A proline-rich loop is an awkward thing to bind: its side chains offer small nonpolar rings and no hydrogen-bonding groups. The site on this DUF3299 domain-containing protein from Acetobacteraceae sets such a loop beside strands that mix hydrophobic and charged residues, so a binder faces two kinds of surface. Every structure here is a model, and every effect on binding is a prediction drawn from those models.

The target: MTARMAAMFGLVLVAAGAAAAQEGELWEPATTTAMAITGRVTFAPDRITFGNRASLPLEPAGEIPNFRAEGQRVTAALYRVTEPANPVLLRGSRLCAQGRPVRAIVVWQPPPIGAAPPGPSRAMAAFSSQTTPQEAEAAGSCGTFHYEVPQPRGPR

The starting binder, a nanobody: QVQLVESGGGLVQPGGSLRLSCAASGFTISKATMYWVRQAPGKGPEWLSHMAAKGDETKYTDSVKGRFTISRDNAKNTLYLQMNSLKPDDTAVYYCVAFLILRGLGTYWGQGTQVTVSS

This is the structural model for those sequences.
């Protein structure tokens, strides 16, 4: 009477969960203020990364359909900073005044100033307030920053 | 899935007209800033015209102002470029571009349509 017990050697699976890096949109600074403070920005729905590699985690928080910027009304995208902070950026600068964490970032397309159509661009405003802002100059505004979005040279 | 498909290009003689179409899917055209862009052989892209999401603002570059008209049909989710008084210098690949400002900000390009203006 021969009972064969097949001992299955348990395979310990090593979880190699490196989350794939989330791609972002590249923003080139278009103003002296953006060049001096943020530098080149990588913007993704879950994270903004500045030129010195400091970053803020984000969560999309909807639209602001009549956001006032530069004397015009635009539809803007609201992002909440999920871990409020005011990191040191280029040249020792910060988005907000010292002691005021960034709590929200609002993104829009700047209205055109000239007669010719602009290429794609981004503007953002940072806020230290939890209140949903209705304009770029709202209470808790830390400033407004302008960028160009590099485009491919066309199909090769 | 955002997609833009241009059509209506072709060969036309100087002084002629064409109407380009850009069929959009995966988003609502009235919620985006829409552009027409062309690229002539050996040149960088030229941003010709745009229409704001609300449809109440359009702009044109000087080289096409008065000859080209941007328009859209929200019910068909389609952008148009009416091109009149065409010149050989208008020969290019024409692209439709959408600039989305909602969740997942992005700039999206169609594959283009060839316009050739020649005798």
């Amino acid at each position: 009477m021969t009972a064969r017990m097949a001992a299955m050697f348990g395979l310990v699976l090593v979880a190699a969960g490196a989350a794939a890096a989330q791609e972002g949109e590249l923003w080139e600074p278009a103003t002296t203020t953006a060049m001096a403070i943020t530098g080149r920005v990588t913007f993704a729905p879950d994270r903004i990364t500045f030129g010195n590699r400091a970053s803020l985690p984000l969560e999309p928080a909807g639209e602001i359909p009549n956001f006032r910027a530069e004397g015009q009304r635009v539809t803007a995208a609201l992002y909440r900073v999920t871990e409020p902070a005011n990191p040191v950026l280029l040249r020792g600068s910060r988005l907000c005044a010292q002691g005021r964490p960034v709590r929200a970032i609002v993104v829009w397309q700047p209205p055109p100033i000239g007669a010719a159509p602009p290429g794609p661009s981004r503007a953002m405003a940072a806020f230290s307030s939890q209140t949903t802002p209705q304009e770029a100059e709202a209470a808790g505004s830390c400033g407004t920053f302008h960028y160009e979005v590099p485009q491919p040279r066309g199909p090769r | 899935q955002v997609q833009l498909v241009e059509s209506g290009g072709g060969l036309v003689q100087p002084g002629g007209s064409l109407r380009l179409s850009c069929a959009a899917s995966g988003f609502t055209i009235s919620k985006a800033t829409m552009y027409w862009v062309r690229q002539a052989p050996g040149k960088g892209p030229e941003w010709l015209s745009h229409m704001a999401a609300k449809g109440d603002e359009t702009k044109y570059t000087d080289s096409v102002k008065g000859r080209f008209t941007i328009s859209r049909d929200n019910a068909k989710n389609t952008l148009y470029l009416q091109m009149n008084s065409l010149k050989p210098d208008d020969t290019a690949v024409y692209y439709c571009v959408a600039f989305l400002i909602l969740r997942g900000l992005g700039t999206y390009w169609g594959q283009g349509t060839q316009v050739t203006v020649s005798s």

Numbering is sequential along each chain, with no antibody scheme. Substitutions are always in the binder, and each mutant is compared with the working design, the best so far.

## Positions 54 and 99

With histidine in place of Lys54 and tyrosine in place of Phe99, the mutant ranks worse. Lys54 has no steady contact, but Phe99, in CDR3, lies against the target's Gln109, Pro120, Ser121 and Arg122. An added hydroxyl may fit poorly there, though the mutant gives no reliable pose to check.

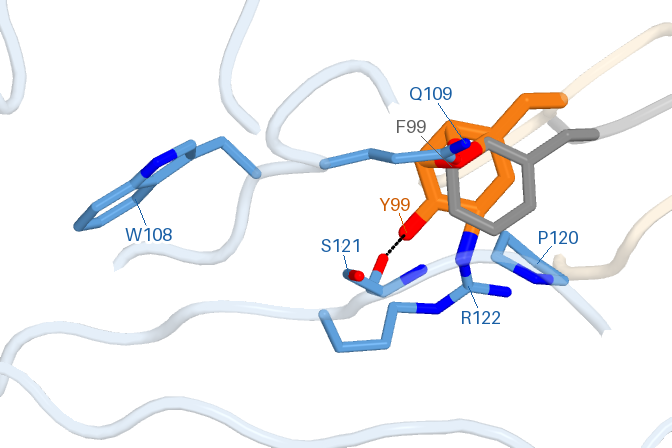
Tyrosine in place of Phe99 near target Gln109, Pro120 and Arg122, with the old side chain gray, the new one orange and target residues blue. Here and below, any dashes link polar atoms that lie close in one sampled model; some don't hold up in repeat predictions, and the text doesn't count them.

## Position 35

Leucine in place of Tyr35 brings a predicted loss. This CDR1 tyrosine hydrogen-bonds to the target's Gln109, which a leucine side chain cannot do. That is a plausible cause, although the new binding mode is uncertain.

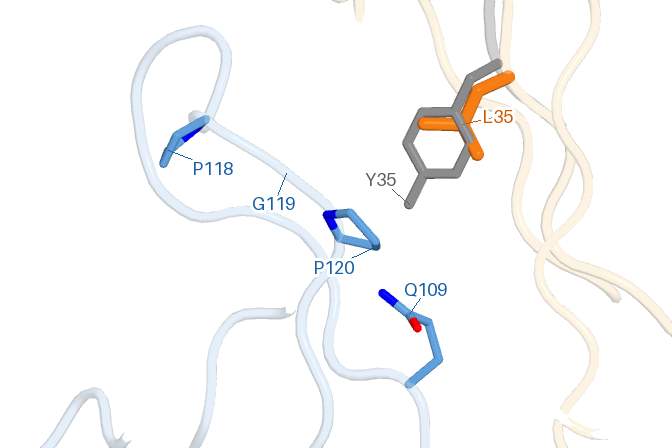
Leucine in place of Tyr35, with target Gln109 and Pro118 to Pro120.

## Positions 99 and 103

Tyrosine in place of Phe99, now with asparagine in place of Arg103, comes out behind in the prediction. No dependable pose emerges. Arg103 has no steady contact to lose, and two losses sharing Tyr99 cast suspicion on the tyrosine.

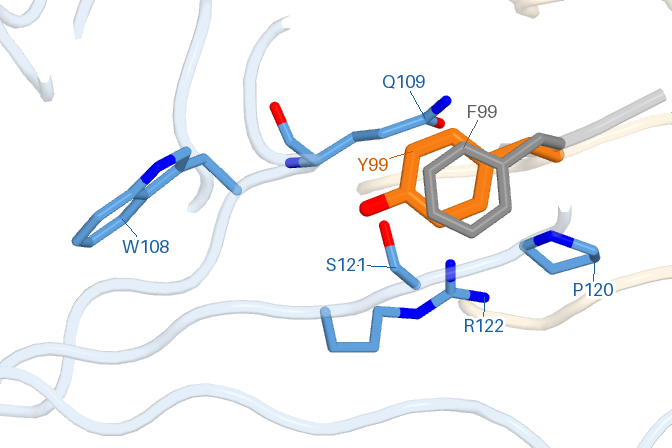
Tyrosine in place of Phe99, with target Gln109 and Pro120 to Arg122.

## Positions 33 and 99

Glutamine in place of Thr33 and lysine in place of Phe99 give a large predicted loss. Thr33 only grazes the target's Gln109. The pose is unresolved, but lysine would replace a well-packed ring with a positive charge near the target's Arg122.

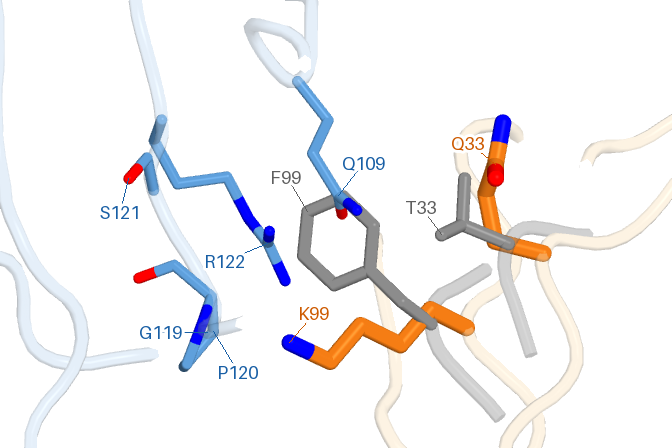
Lysine in place of Phe99 and glutamine in place of Thr33, with target Gln109, Pro120 and Arg122.

## Positions 50 and 100

Predicted affinity decreases with phenylalanine in place of His50 and tryptophan in place of Leu100. His50, in CDR2, rests on the target's Pro117, while Leu100 brushes its Arg122. Without a trustworthy pose, these contacts do not explain the loss.

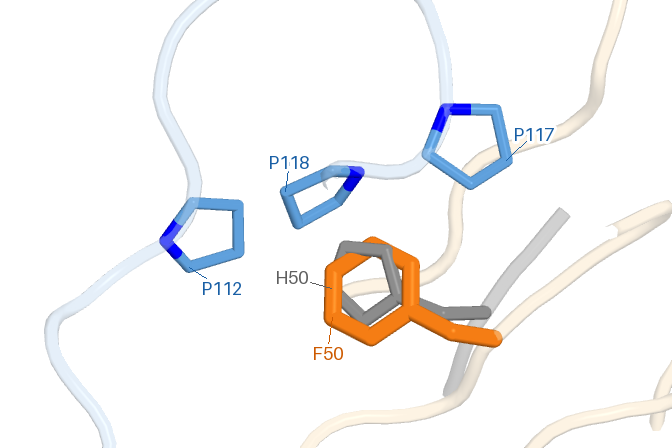
Phenylalanine in place of His50, with target Pro112, Pro117 and Pro118.

## Positions 35 and 105

The mutant with methionine in place of Tyr35 and glutamate in place of Leu105 ranks far worse. Methionine lacks the hydroxyl that bonds to the target's Gln109, and glutamate brings charge where leucine meets the target's Phe43 and Arg122. Either could hurt; the pose is uncertain.

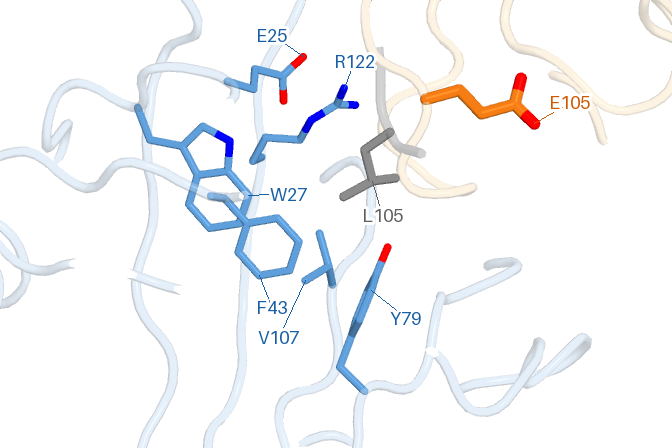
Glutamate in place of Leu105, overlaid on the earlier pose, with target Glu25, Phe43 and Arg122.

## Positions 33 and 101

Isoleucine in place of Thr33 and glutamate in place of Ile101 are predicted to destabilize the complex greatly. Both original residues lightly touch the target's Gln109, and Ile101 also skims its Thr75, Ala77 and Arg122. No convincing pose forms, but partly burying a carboxylate could be costly.

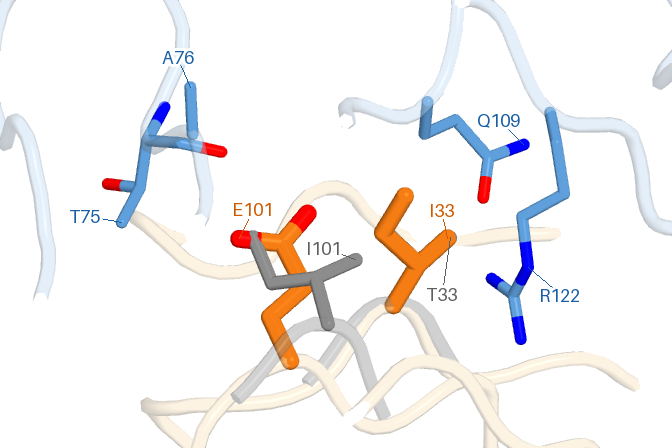
Glutamate in place of Ile101 and isoleucine in place of Thr33, overlaid on the earlier pose, with target Thr75, Gln109 and Arg122.

## Positions 101 and 102

Tryptophan in place of Ile101 with lysine in place of Leu102 ranks worse. Leu102 lies against the target's Glu63, so lysine might seem to offer a salt bridge, but no reliable pose supports one. The bulk of tryptophan could equally be responsible.

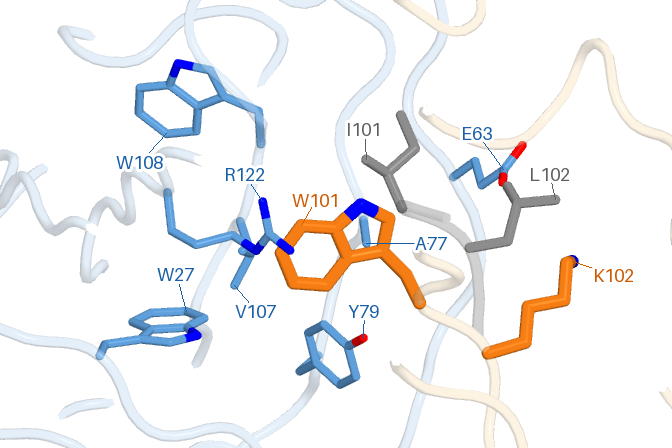
Tryptophan in place of Ile101 and lysine in place of Leu102, with target Glu63, Ala77 and Tyr79.

## Positions 50 and 54

Tryptophan in place of His50 and histidine in place of Lys54 come out ahead in the prediction, making a new working design. Where His50 reached only the target's Pro117, tryptophan also covers Pro112 and Pro118; broad aromatic faces suit proline rings. His54 meets the target's Thr75, and the binder's Tyr35 adds a hydrogen bond to the target's Pro118 backbone. Either substitution may contribute.

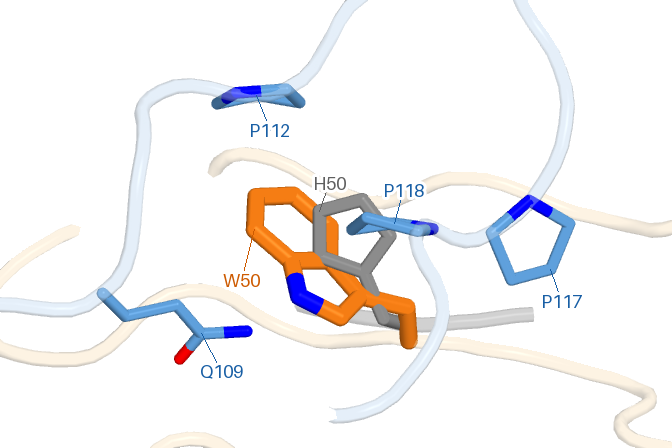
Tryptophan in place of His50, with target Pro112, Pro117 and Pro118.

## Positions 33 and 101

A large predicted loss follows serine in place of Thr33 and phenylalanine in place of Ile101. In the working design, Thr33 now packs and hydrogen-bonds with the target's Gln109, and Ile101 sits against its Val107 and Trp108. The mutant's pose is unsettled, but losing a methyl or adding a rigid ring could spoil the fit.

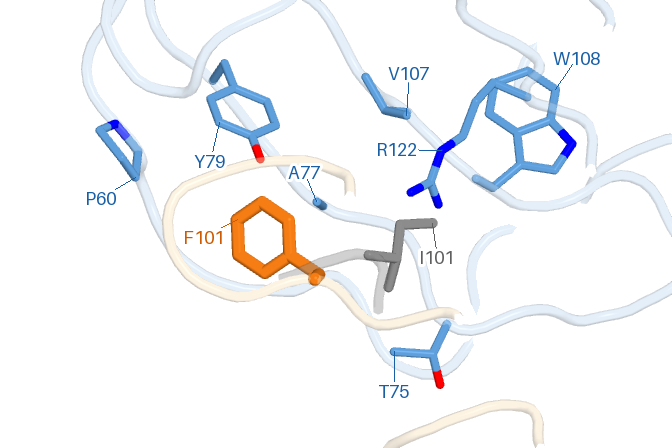
Phenylalanine in place of Ile101, overlaid on the earlier pose, with target Ala77, Val107 and Trp108.

## Position 105

Predicted affinity increases with isoleucine in place of Leu105, which is carried forward. The side chain keeps the target's Phe43 and Arg122 and trades Glu25 for Pro45, a better partner for a hydrocarbon. Nearby, the binder's Ile101 gains the target's Ala77, and the backbone of Leu102 hydrogen-bonds to target Tyr79. The shifted branch may help seat CDR3.

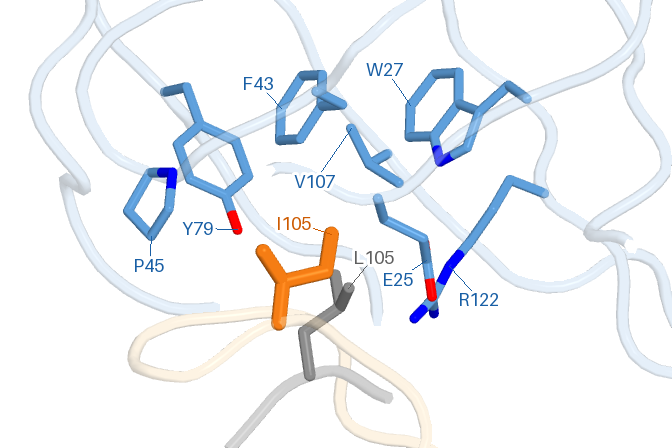
Isoleucine in place of Leu105, with target Glu25, Phe43, Pro45 and Arg122.

## Positions 50 and 104

Tyrosine in place of Trp50 plus leucine in place of Gly104 ranks better, and both enter the working design. Tyrosine covers the same target prolines, and position 104 has no steady contact before or after. The binder's Ile101 gains the target's Glu63 but loses a backbone hydrogen bond to its Tyr79. These contacts leave the gain unexplained.

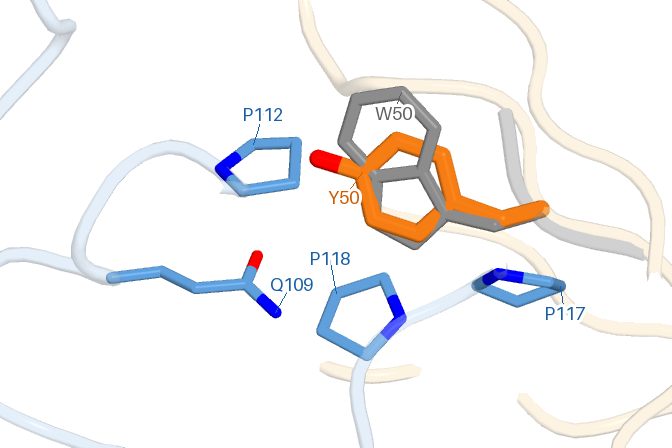
Tyrosine in place of Trp50, with target Pro112, Pro117 and Pro118.

## Positions 35 and 106

With alanine in place of Tyr35 and asparagine in place of Gly106, the mutant falls far behind in the prediction. Tyrosine's hydrogen bonds to the target's Gln109 and Pro118 backbone vanish, as does glycine's light contact with its Glu25 and Arg122. The binder takes a different pose, in which neither new residue steadily touches the target.

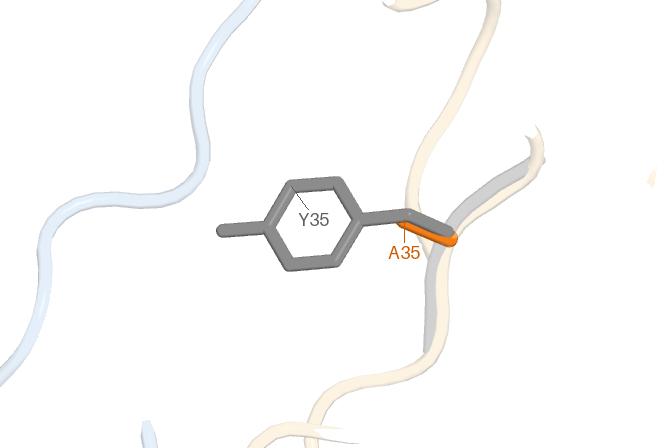
Alanine in place of Tyr35, with the old binder overlaid on the new pose and no target residue close enough to draw.

## Position 102

Isoleucine in place of Leu102 causes a large predicted loss. The backbone bond to the target's Tyr79 and the contact with its Ala77 survive, but the side chain leaves Pro60 and Gly62 for Glu63. The binder's Arg103 also loses the target's Pro60. Branching closer to the backbone apparently fits this surface poorly.

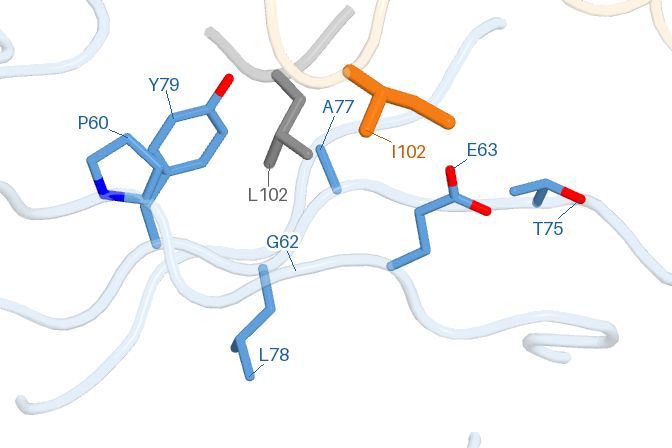
Isoleucine in place of Leu102, with target Pro60, Gly62, Glu63 and Ala77.

## Positions 99 and 105

Asparagine in place of Phe99 with phenylalanine in place of Ile105 ranks far worse. Asparagine swaps broad packing for hydrogen bonds to the target's Gln109 and Arg122, while Phe105 additionally reaches its Glu25, Trp27 and Val107. Yet the binder's Leu100 loses a backbone bond to target Arg122, and Lys59 leaves the proline-rich loop. The new contacts may come at the expense of overall fit.

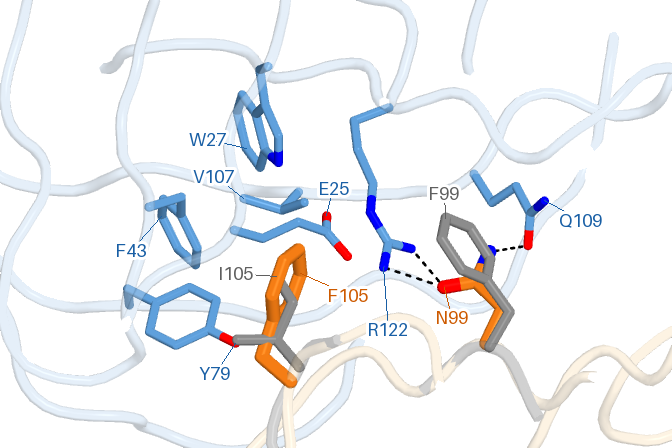
Phenylalanine in place of Ile105 and asparagine in place of Phe99, with target Trp27, Phe43, Gln109 and Arg122.

## Position 100

Predicted affinity decreases sharply with glutamate in place of Leu100. The backbone bond to the target's Arg122 persists, and only the contact between the binder's Ile101 and target Glu63 disappears. That hardly explains so large a loss; perhaps leucine supports the shape of CDR3.

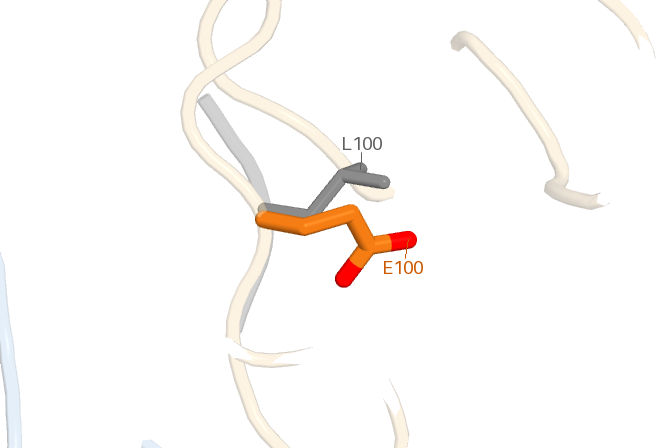
Glutamate in place of Leu100, with no target residue close enough to draw.

## Positions 50 and 99

Tryptophan in place of Tyr50 and valine in place of Phe99 are predicted to stabilize the complex, and both are kept. Tryptophan holds the target's Pro112 and Pro117, exchanging Pro118 for Pro111. Valine retains the target's Gln109 and Pro120 but gives up Ser121, Arg122 and Val149, while the binder's Tyr35 gains packing against target Pro120. A smaller nonpolar residue may let its neighbors settle, though neither substitution is tested alone.

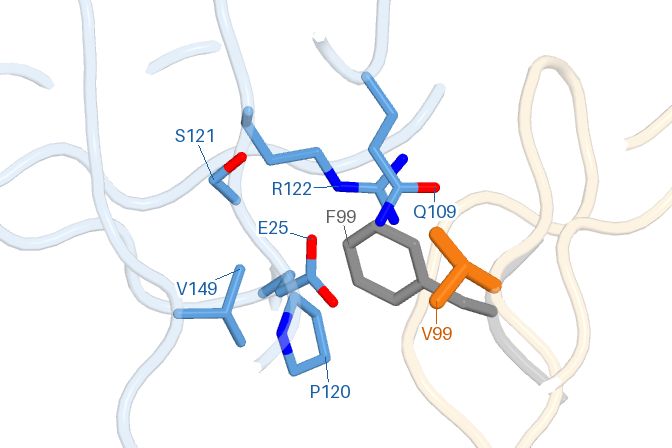
Valine in place of Phe99, with target Gln109, Pro120, Arg122 and Val149.

## Positions 35 and 107

Arginine in place of Tyr35 and serine in place of Thr107 leave predicted affinity about unchanged, so the working design stays. Arginine gives up the target's Gln109 and Pro120 but hydrogen-bonds to the backbone of its Pro118 and Gly119, which may compensate. Serine keeps threonine's bonds to the target's Glu25.

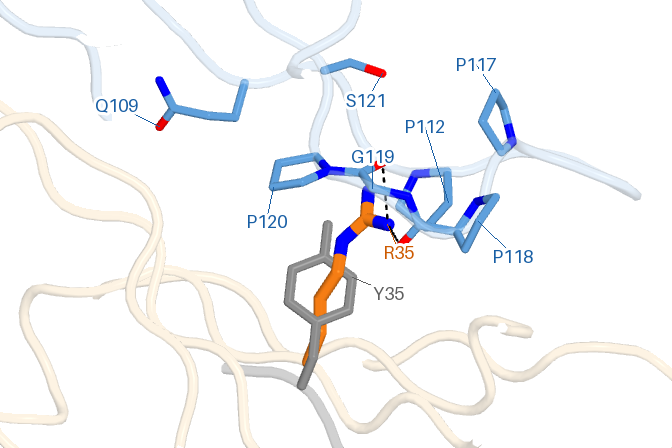
Arginine in place of Tyr35, with target Gln109 and Pro118 to Pro120.

## The resulting design

The best design carries Trp50, His54, Val99, Leu104 and Ile105. It ranks far better than the start, with a confidently modeled interface.

Its sequence: QVQLVESGGGLVQPGGSLRLSCAASGFTISKATMYWVRQAPGKGPEWLSWMAAHGDETKYTDSVKGRFTISRDNAKNTLYLQMNSLKPDDTAVYYCVAVLILRLIGTYWGQGTQVTVSS

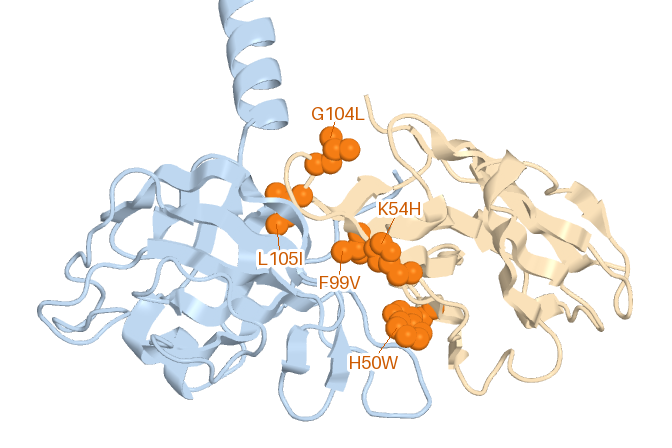
The final complex, with the target pale blue, the binder pale orange and side chains that differ from the start as orange spheres.

Against the target's proline-rich loop, the predictions favor tryptophan or tyrosine at binder position 50, with the framework's Trp47 covering target Gly119 and Pro120. Binder position 35 seems to need a long hydrogen-bond donor, tyrosine or possibly arginine. Around the target's Gln109, they favor the binder's Thr33 and a hydrocarbon side chain at 99, valine in the best design.

Along the strands, they favor precisely shaped aliphatic residues in CDR3: leucine at 100, isoleucine at 101, leucine at 102 and isoleucine at 105. The loop's backbone bonds to the target's Tyr79 and Arg122, and a hydroxyl at binder position 107 meets target Glu25. Even isomers are not interchangeable, as positions 102 and 105 show. The predictions argue against charge at these aliphatic positions, aromatic bulk at 100, 101 or 105, polar groups at 99 and nonpolar replacements at 35, although most of those warnings rest on paired substitutions.